Interviewer: This site on a Lachnospiraceae thiamine diphosphokinase mixes greasy patches with charged side chains and exposed backbone. How does a minibinder cover the first without stranding the polar groups away from water?

The target sequence is: MQSNATQPKCIIISAGTFVPLEIPINEGDYVIACDAGFKYAQQLGILPDLIVGDFDSASEAEPDVIRGINEIKEHDPDRVVQLEVRKDDTDTIKAVKIALSKGYRKFYLYGTLGGKRFDHTIANIQTLLYIKHNGGRGYIFDADRMIMIAENESIKFHKGNTGYISVFSLSERALGVTLRGLMYNLENGELKNDFPLGVSNEFIIDEEAEISVKDGTLLIITEFQ

The starting binder is: MSRYSDSRAARRANELYQKSPEAIKLFESFISDDDGDGNTVYIDLAAYKELRKFRREAKAKAK

Structure prediction before any mutation:
Amino acid sequence: MQSNATQPKCIIISAGTFVPLEIPINEGDYVIACDAGFKYAQQLGILPDLIVGDFDSASEAEPDVIRGINEIKEHDPDRVVQLEVRKDDTDTIKAVKIALSKGYRKFYLYGTLGGKRFDHTIANIQTLLYIKHNGGRGYIFDADRMIMIAENESIKFHKGNTGYISVFSLSERALGVTLRGLMYNLENGELKNDFPLGVSNEFIIDEEAEISVKDGTLLIITEFQ
Amino acid sequence: MSRYSDSRAARRANELYQKSPEAIKLFESFISDDDGDGNTVYIDLAAYKELRKFRREAKAKAK
Repeated sequence: MQSNATQPKCIIISAGTFVPLEIPINEGDYVIACDAGFKYAQQLGILPDLIVGDFDSASEAEPDVIRGINEIKEHDPDRVVQLEVRKDDTDTIKAVKIALSKGYRKFYLYGTLGGKRFDHTIANIQTLLYIKHNGGRGYIFDADRMIMIAENESIKFHKGNTGYISVFSLSERALGVTLRGLMYNLENGELKNDFPLGVSNEFIIDEEAEISVKDGTLLIITEFQ
Repeated sequence: MSRYSDSRAARRANELYQKSPEAIKLFESFISDDDGDGNTVYIDLAAYKELRKFRREAKAKAK
């Protein structure tokens, strides 16, 4: 039985909105940059363990980024995975698959929201569910936002938080849903994936919060302050 | 480091941050999933906000 601090984690830096990496990179951790996300790793002074992408758009827009990738490929070619332009996997899904094959089960995703493509945001939320269904746990971070999945489990937030917390069902029905210690509470209730009953809930600063579900899949979005 | 020369301060800040016992302890507090039942995840968003503050301080020290 291992604590979170001793389990190696996988950090994925994608090409969406730049968000500073605020968690530490420990020995044994695995850092993947996806496509133009390599530029953000460079800005942070981080050398990725793996760089994944097709690189066509980066080659047109960012010659310094491509030069950096080519230099890495020359000295350490195993660090670069070039994908075909027409492929089934997004860069992020491919990165997750590789990390899962290497035994990583804890995923921290940066640069997966924002940018020009809202459809990528939805795909990255699906990627959290993909991770969950393959024995892992993933988190998306964006400024003062954290997004996660809860499936047949309980999530507790220590006191001291302020801001919004929204709870959505991703399953057709989520049963035995408890929201406790929040502005709007629910005890052993139901959420459906076609009605946003749990949107824009709020933390209460001096209370521990609990979000649990007995049968179903919840998407939890915090807009903490 | 020549490829990342314009990010020297960022590399030094990251190195100082990664070796900090305080940052490690804050991360351990941020997400904990083991109280023995296997079905509960504990999250301390305040610890995450302190990690952000600590990283900014490490960046300032790296200058």

Designer: Every verdict on binding here is a prediction drawn from a modelled interface, so neither structures nor outcomes are measured. Each variant is compared with its parent, the best design so far.

Interviewer: What do the binder mutations Q18→M and K49→S do?

Designer: Q18 hydrogen-bonds to the backbone of target I25, while K49 meets target F224 and Q225. The variant scores level with the parent and is set aside. M18 lies against target L21, P24 and I25, and S49 only grazes F224. Added nonpolar contact may offset the lost hydrogen bonds.

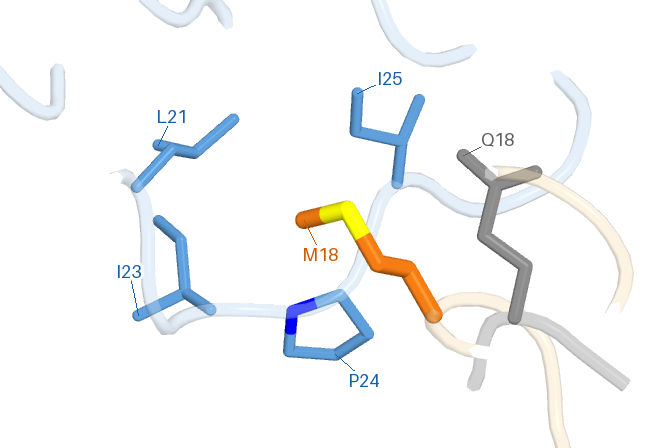
Q18→M beside target L21, I23, P24 and I25, with the old side chain gray, the new one orange and target residues blue. Here and below, any dashes link polar atoms that lie close in one sampled model; some don't hold up in repeat predictions, and the text doesn't count them.

Interviewer: And R3→S with S7→A?

Designer: In the binder's opening loop, R3 has no lasting partner and S7 bonds to the backbone of target Q42. Predicted affinity is essentially unchanged, so the parent stays. Neither replacement engages the target, suggesting that serine's bond contributes little.

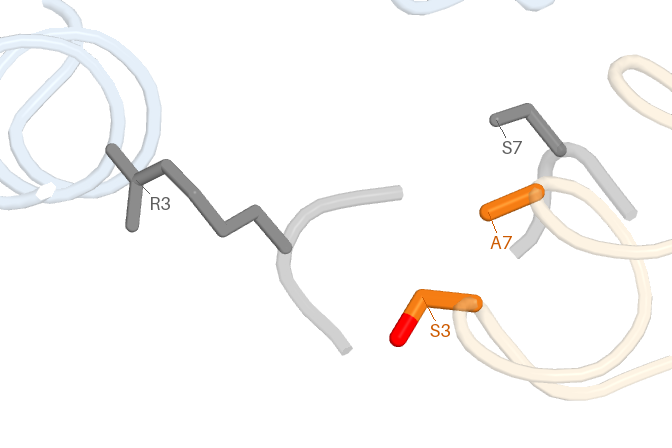
R3→S and S7→A, with the old binder laid onto the new pose.

Interviewer: What about D44→L and L51→K?

Designer: D44, just after the binder's strand, rests on target H158. L51, in the third helix, brushes target E22 and P24. The variant scores far below the parent. It has no reliable modelled placement, so contacts cannot explain the drop.

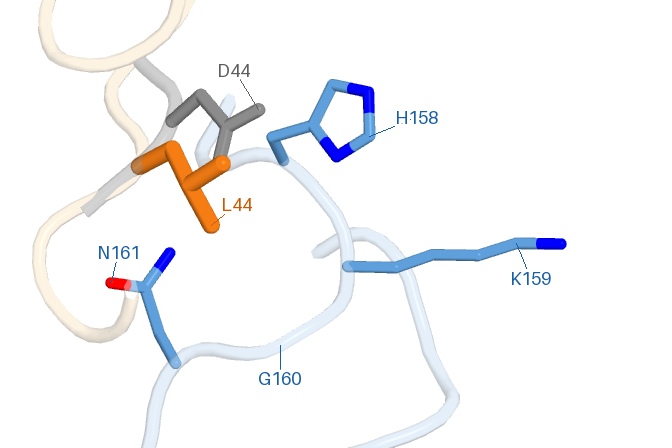
D44→L near target H158, K159, G160 and N161.

Interviewer: How do Q18→W and L45→F fare?

Designer: Q18 reaches target I25 from the first helix. L45, in the third, sits in a pocket of target M146, F157, N161, F203, T222 and F224. This variant outperforms the parent in silico and replaces it. W18 covers target P24, I25 and I46 and bonds to the I23 backbone, while F45 keeps the same pocket neighbours. Larger aromatics probably fill these mostly nonpolar sites better, though their contributions cannot be separated.

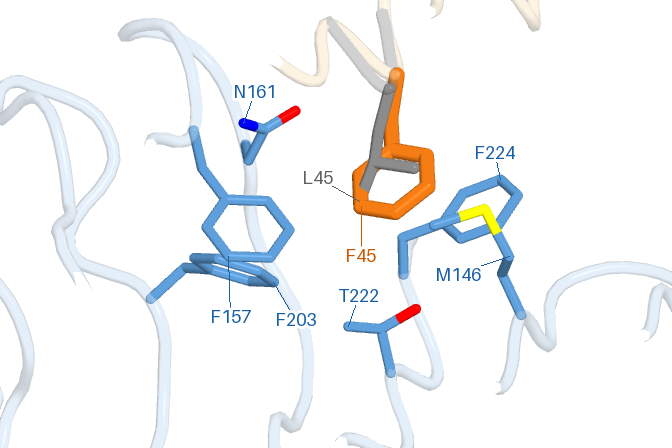
L45→F among target M146, F157, N161, F203, T222 and F224.

Interviewer: What happens with S5→T, W18→F, V41→P and Y48→Q?

Designer: S5 is unengaged, W18 covers the target's I25 patch, V41 pairs its backbone with target S154 and K156, and Y48 meets target E22 and F224. Predicted affinity is lower. F18 and Q48 keep similar neighbours and T5 stays free, but proline lacks an amide hydrogen, and the S154 bond disappears. Either reduced strand pairing or the smaller side chains could be responsible.

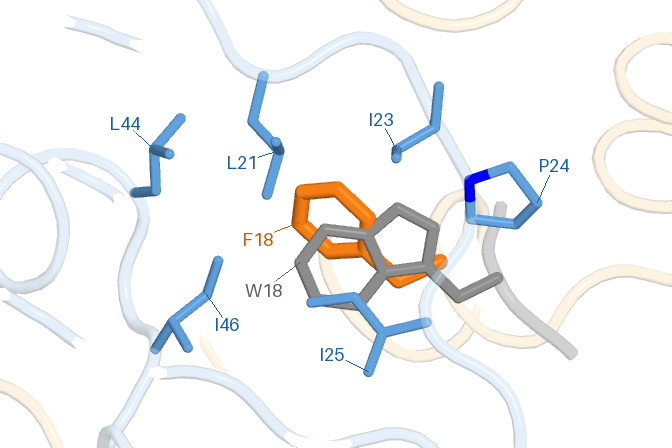
W18→F beside target I23, P24, I25 and I46.

Interviewer: And D6→L, S7→N, Y17→F and I24→H?

Designer: D6 and S7 have no stable partners in this parent. Y17 touches target P24 and bonds to the E22 backbone, and I24, in the second helix, skims target N26. The variant scores above the parent, and all four mutations carry forward. L6 reaches target G45, I46 and L47, and N7 pairs backbones with target Q42. F17 lies along target E22 to P24, and H24 meets P24 and N26. The gain plausibly comes from this wider coverage.

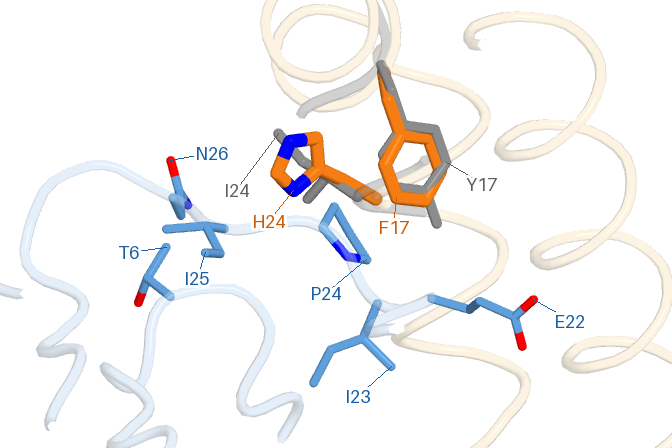
Y17→F and I24→H with target E22, I23, P24 and N26.

Interviewer: What of L6→M, F30→Q, D33→E and D44→N?

Designer: L6 holds its new patch, F30 covers target F141 and M146, D33 forms a salt bridge with target K106, and D44 touches target H158. Predicted affinity is much lower. M6 disengages, Q30 leaves its patch, and E33 switches to target R137, while N44 stays on H158. Uncovering nonpolar surface seems the likeliest cost.

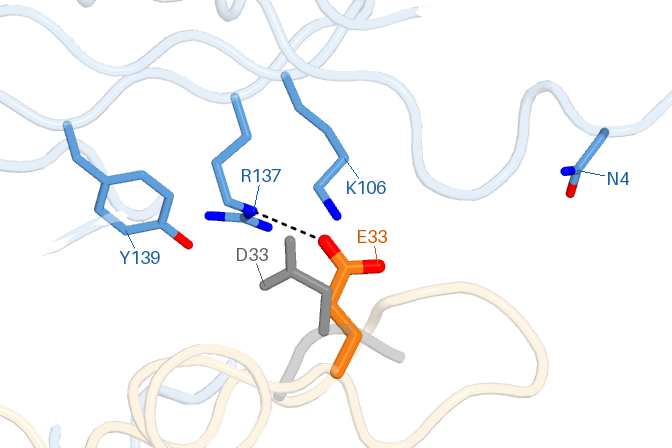
D33→E near target K106, R137 and Y139.

Interviewer: How about G36→E with V41→P?

Designer: G36 is a loop residue without a partner, and V41 pairs with the target strand at S154 and K156. The two designs perform alike in silico, so the parent remains. E36 stays free. P41 again loses the S154 bond, but binder D34 gains a salt bridge to target K156. That may compensate, or proline may not have caused the earlier decline.

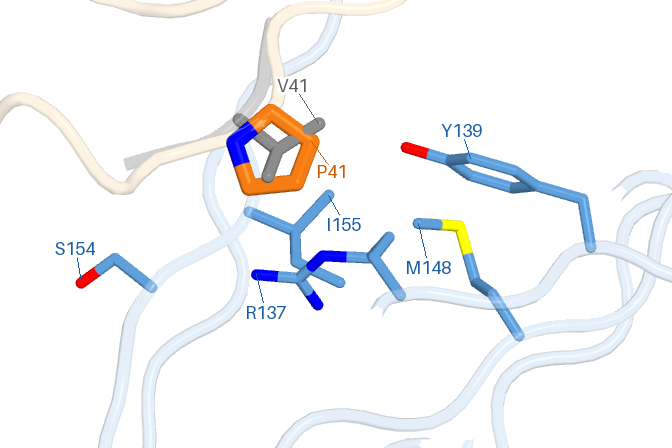
V41→P beside target R137, Y139, S154 and I155.

Interviewer: What do V41→I and L51→S give?

Designer: The V41 side chain meets target R137 and I155, and L51 now rests against target I23 and P24. The variant heavily underperforms in silico. I41 preserves valine's contacts, whereas S51 leaves its patch and merely brushes target E22. I suspect position 51, since the variant with lysine there also falls sharply, but neither mutation is tested alone.

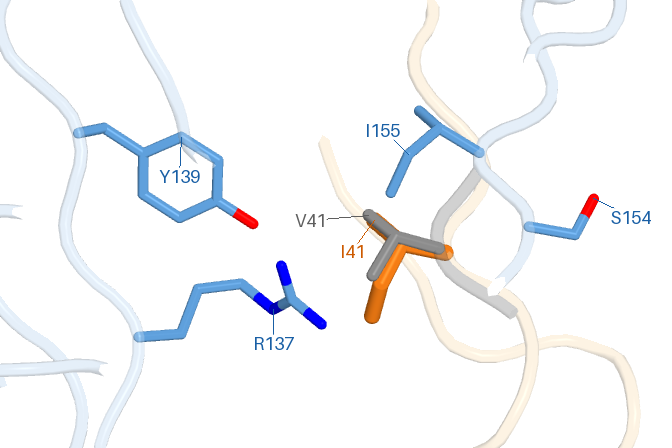
V41→I with target R137, Y139, S154 and I155.

Interviewer: And S2→T with L6→F?

Designer: S2 grazes target E71, and L6 covers target G45, I46 and L47. The variant scores about even with the parent and is not kept. T2 is unengaged, while F6 adds target F38, A41 and Q42. Touching more residues need not raise predicted affinity, and leucine may already suffice.

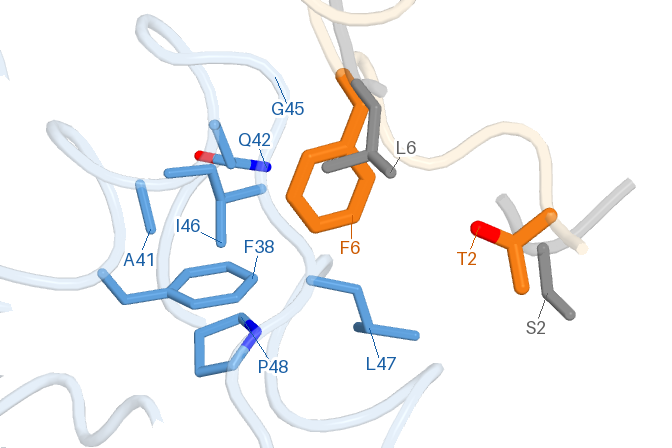
L6→F and S2→T, with target F38, A41, Q42, I46 and L47.

Interviewer: What follows from F45→L and R55→I?

Designer: F45 fills the pocket around target F157, and R55 skims target L21, E22 and L44. This one scores below the parent. L45 loses target M146 and the bond to N161, while I55 touches E22. That fits a pocket preferring phenylalanine, although the second mutation clouds the inference.

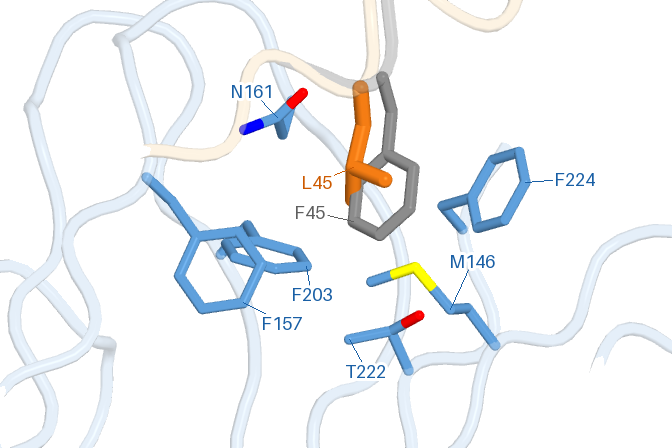
F45→L among target M146, F157, N161, F203, T222 and F224.

Interviewer: How do K25→R and Y42→S compare?

Designer: K25, in the second helix, has no lasting contact. Y42, on the strand, lies over target K156 and H158. Predicted affinity is higher, making this the new parent. R25 remains free and S42 keeps only K156. Binder N39 gains contact with K156, but both N39 and V41 lose backbone pairing with target S154. The contacts do not clearly explain the gain.

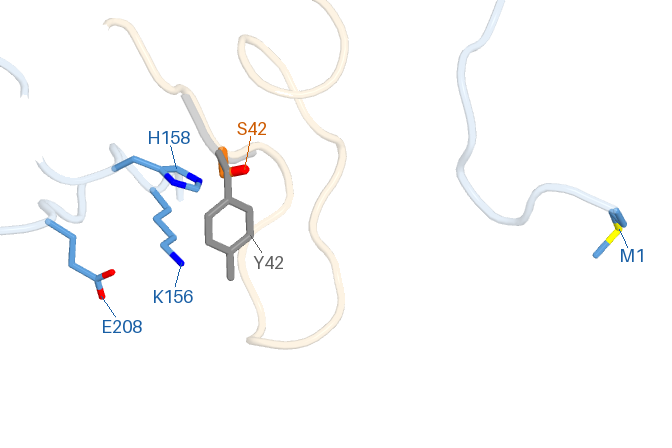
Y42→S near target K156, H158 and E208.

Interviewer: What about R11→E, F30→R, D33→R and D34→P?

Designer: R11 touches target G45, F30 covers target F141 and M146, D33 pairs with target K106, and D34 is free. The variant scores far below the parent, and its bound position is too uncertain to read. Plausible causes include putting charge on a greasy patch and facing K106 with another positive group.

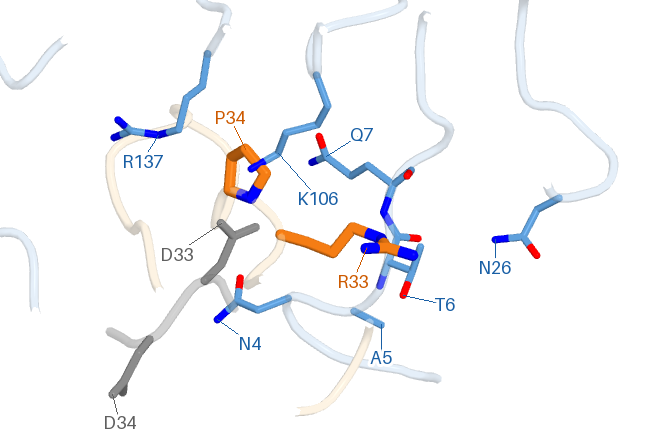
D33→R and D34→P, laid onto the parent's pose, near target N26, K106 and R137.

Interviewer: And A9→V, W18→F, N39→G and Y48→L?

Designer: A9 has no partner. W18 covers target P24, I25 and I46, N39 bonds to target S154, and Y48 lies on target F141 and F224. The variant underperforms in silico by a wide margin. V9 and G39 hold nothing, F18 loses I46, and L48 loses F141. These losses probably add up. Both variants that shrink positions 18 and 48 decline, though neither separates them.

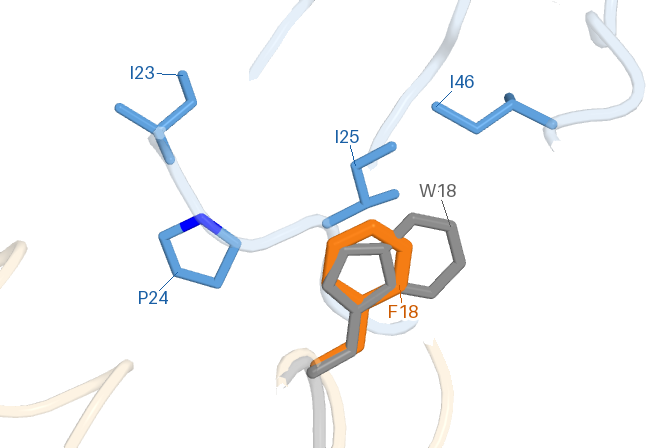
W18→F against target I23, P24, I25 and I46.

Interviewer: What happens with H24→S and V41→Q?

Designer: H24 rests on target P24 and hydrogen-bonds to N26, while V41 meets target R137 and the K156 backbone. Predicted affinity is lower. S24 hardly reaches N26, while Q41 gains hydrogen bonds to target R137, Y139 and E153. Those may not repay the cost of stripping water from glutamine, or the loss of histidine's contacts.

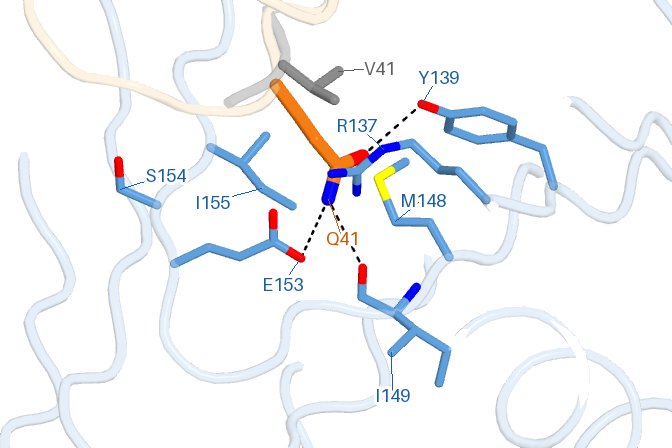
V41→Q among target R137, Y139, I149, E153 and I155.

Interviewer: And H24→Q with A46→E?

Designer: H24 again starts on target P24 and N26, and A46 grazes target N161. The variant scores below the parent. Q24 keeps P24 and the hydrogen bond but fits less closely against N26, and E46 meets target G160. As in the previous variant, binder Y4 loses target Q42, L47 and E71. Histidine's ring may help seat the binder, but its role is not isolated.

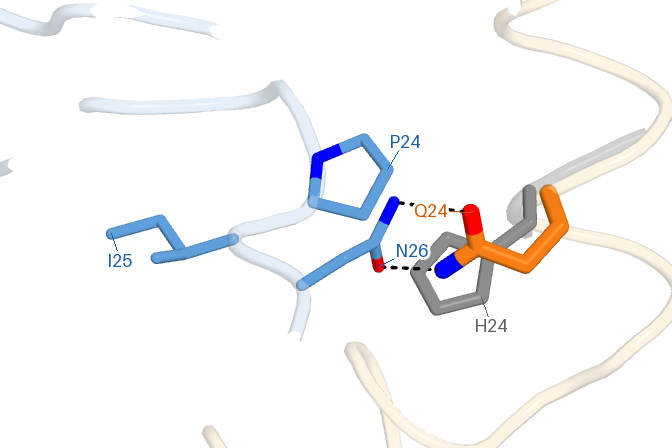
H24→Q beside target P24, I25 and N26.

Interviewer: Which design comes out best overall?

Designer: The one carrying D6→L, S7→N, Y17→F, Q18→W, I24→H, K25→R, Y42→S and L45→F. It scores far above the start, with a confidently predicted interface.

Its sequence is: MSRYSLNRAARRANELFWKSPEAHRLFESFISDDDGDGNTVSIDFAAYKELRKFRREAKAKAK

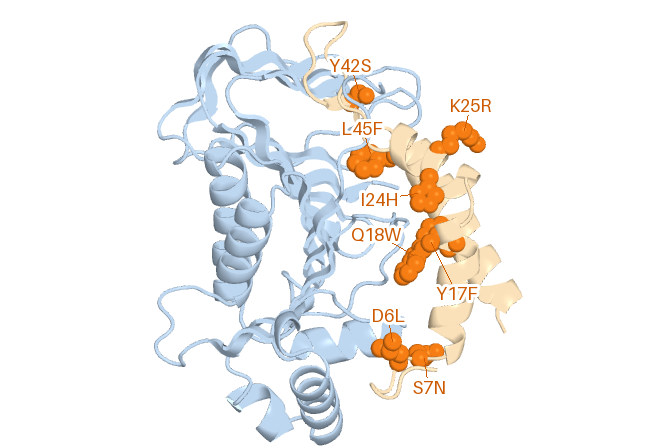
The whole final complex, with the target pale blue, the binder pale orange and side chains that differ from the start as orange spheres.

Interviewer: So what does this target want from a binder?

Designer: The predictions favor broad nonpolar coverage on either side of a short paired strand, although mutations come in groups, so individual roles are inferred. Aromatics suit binder position 45 in the target's F157 pocket, and positions 30 and 48 around target F141. Binder F17, W18, H24, F27 and L51 surround the target loop at P24, and leucine appears sufficient at binder position 6.

For polar contacts, the favored design pairs the backbone of binder V41 and I43 with the target's K156 to H158 stretch. It also sets acidic D33 against target K106, and basic R52 against target E22 and D144. Binder position 42 can be small.

The predictions disfavor variants that put polar or charged side chains at binder positions 30 or 51, shrink the aromatics at 18, 45 and 48, or replace H24. Extra bulk or hydrogen bonds elsewhere do not guarantee higher predicted affinity.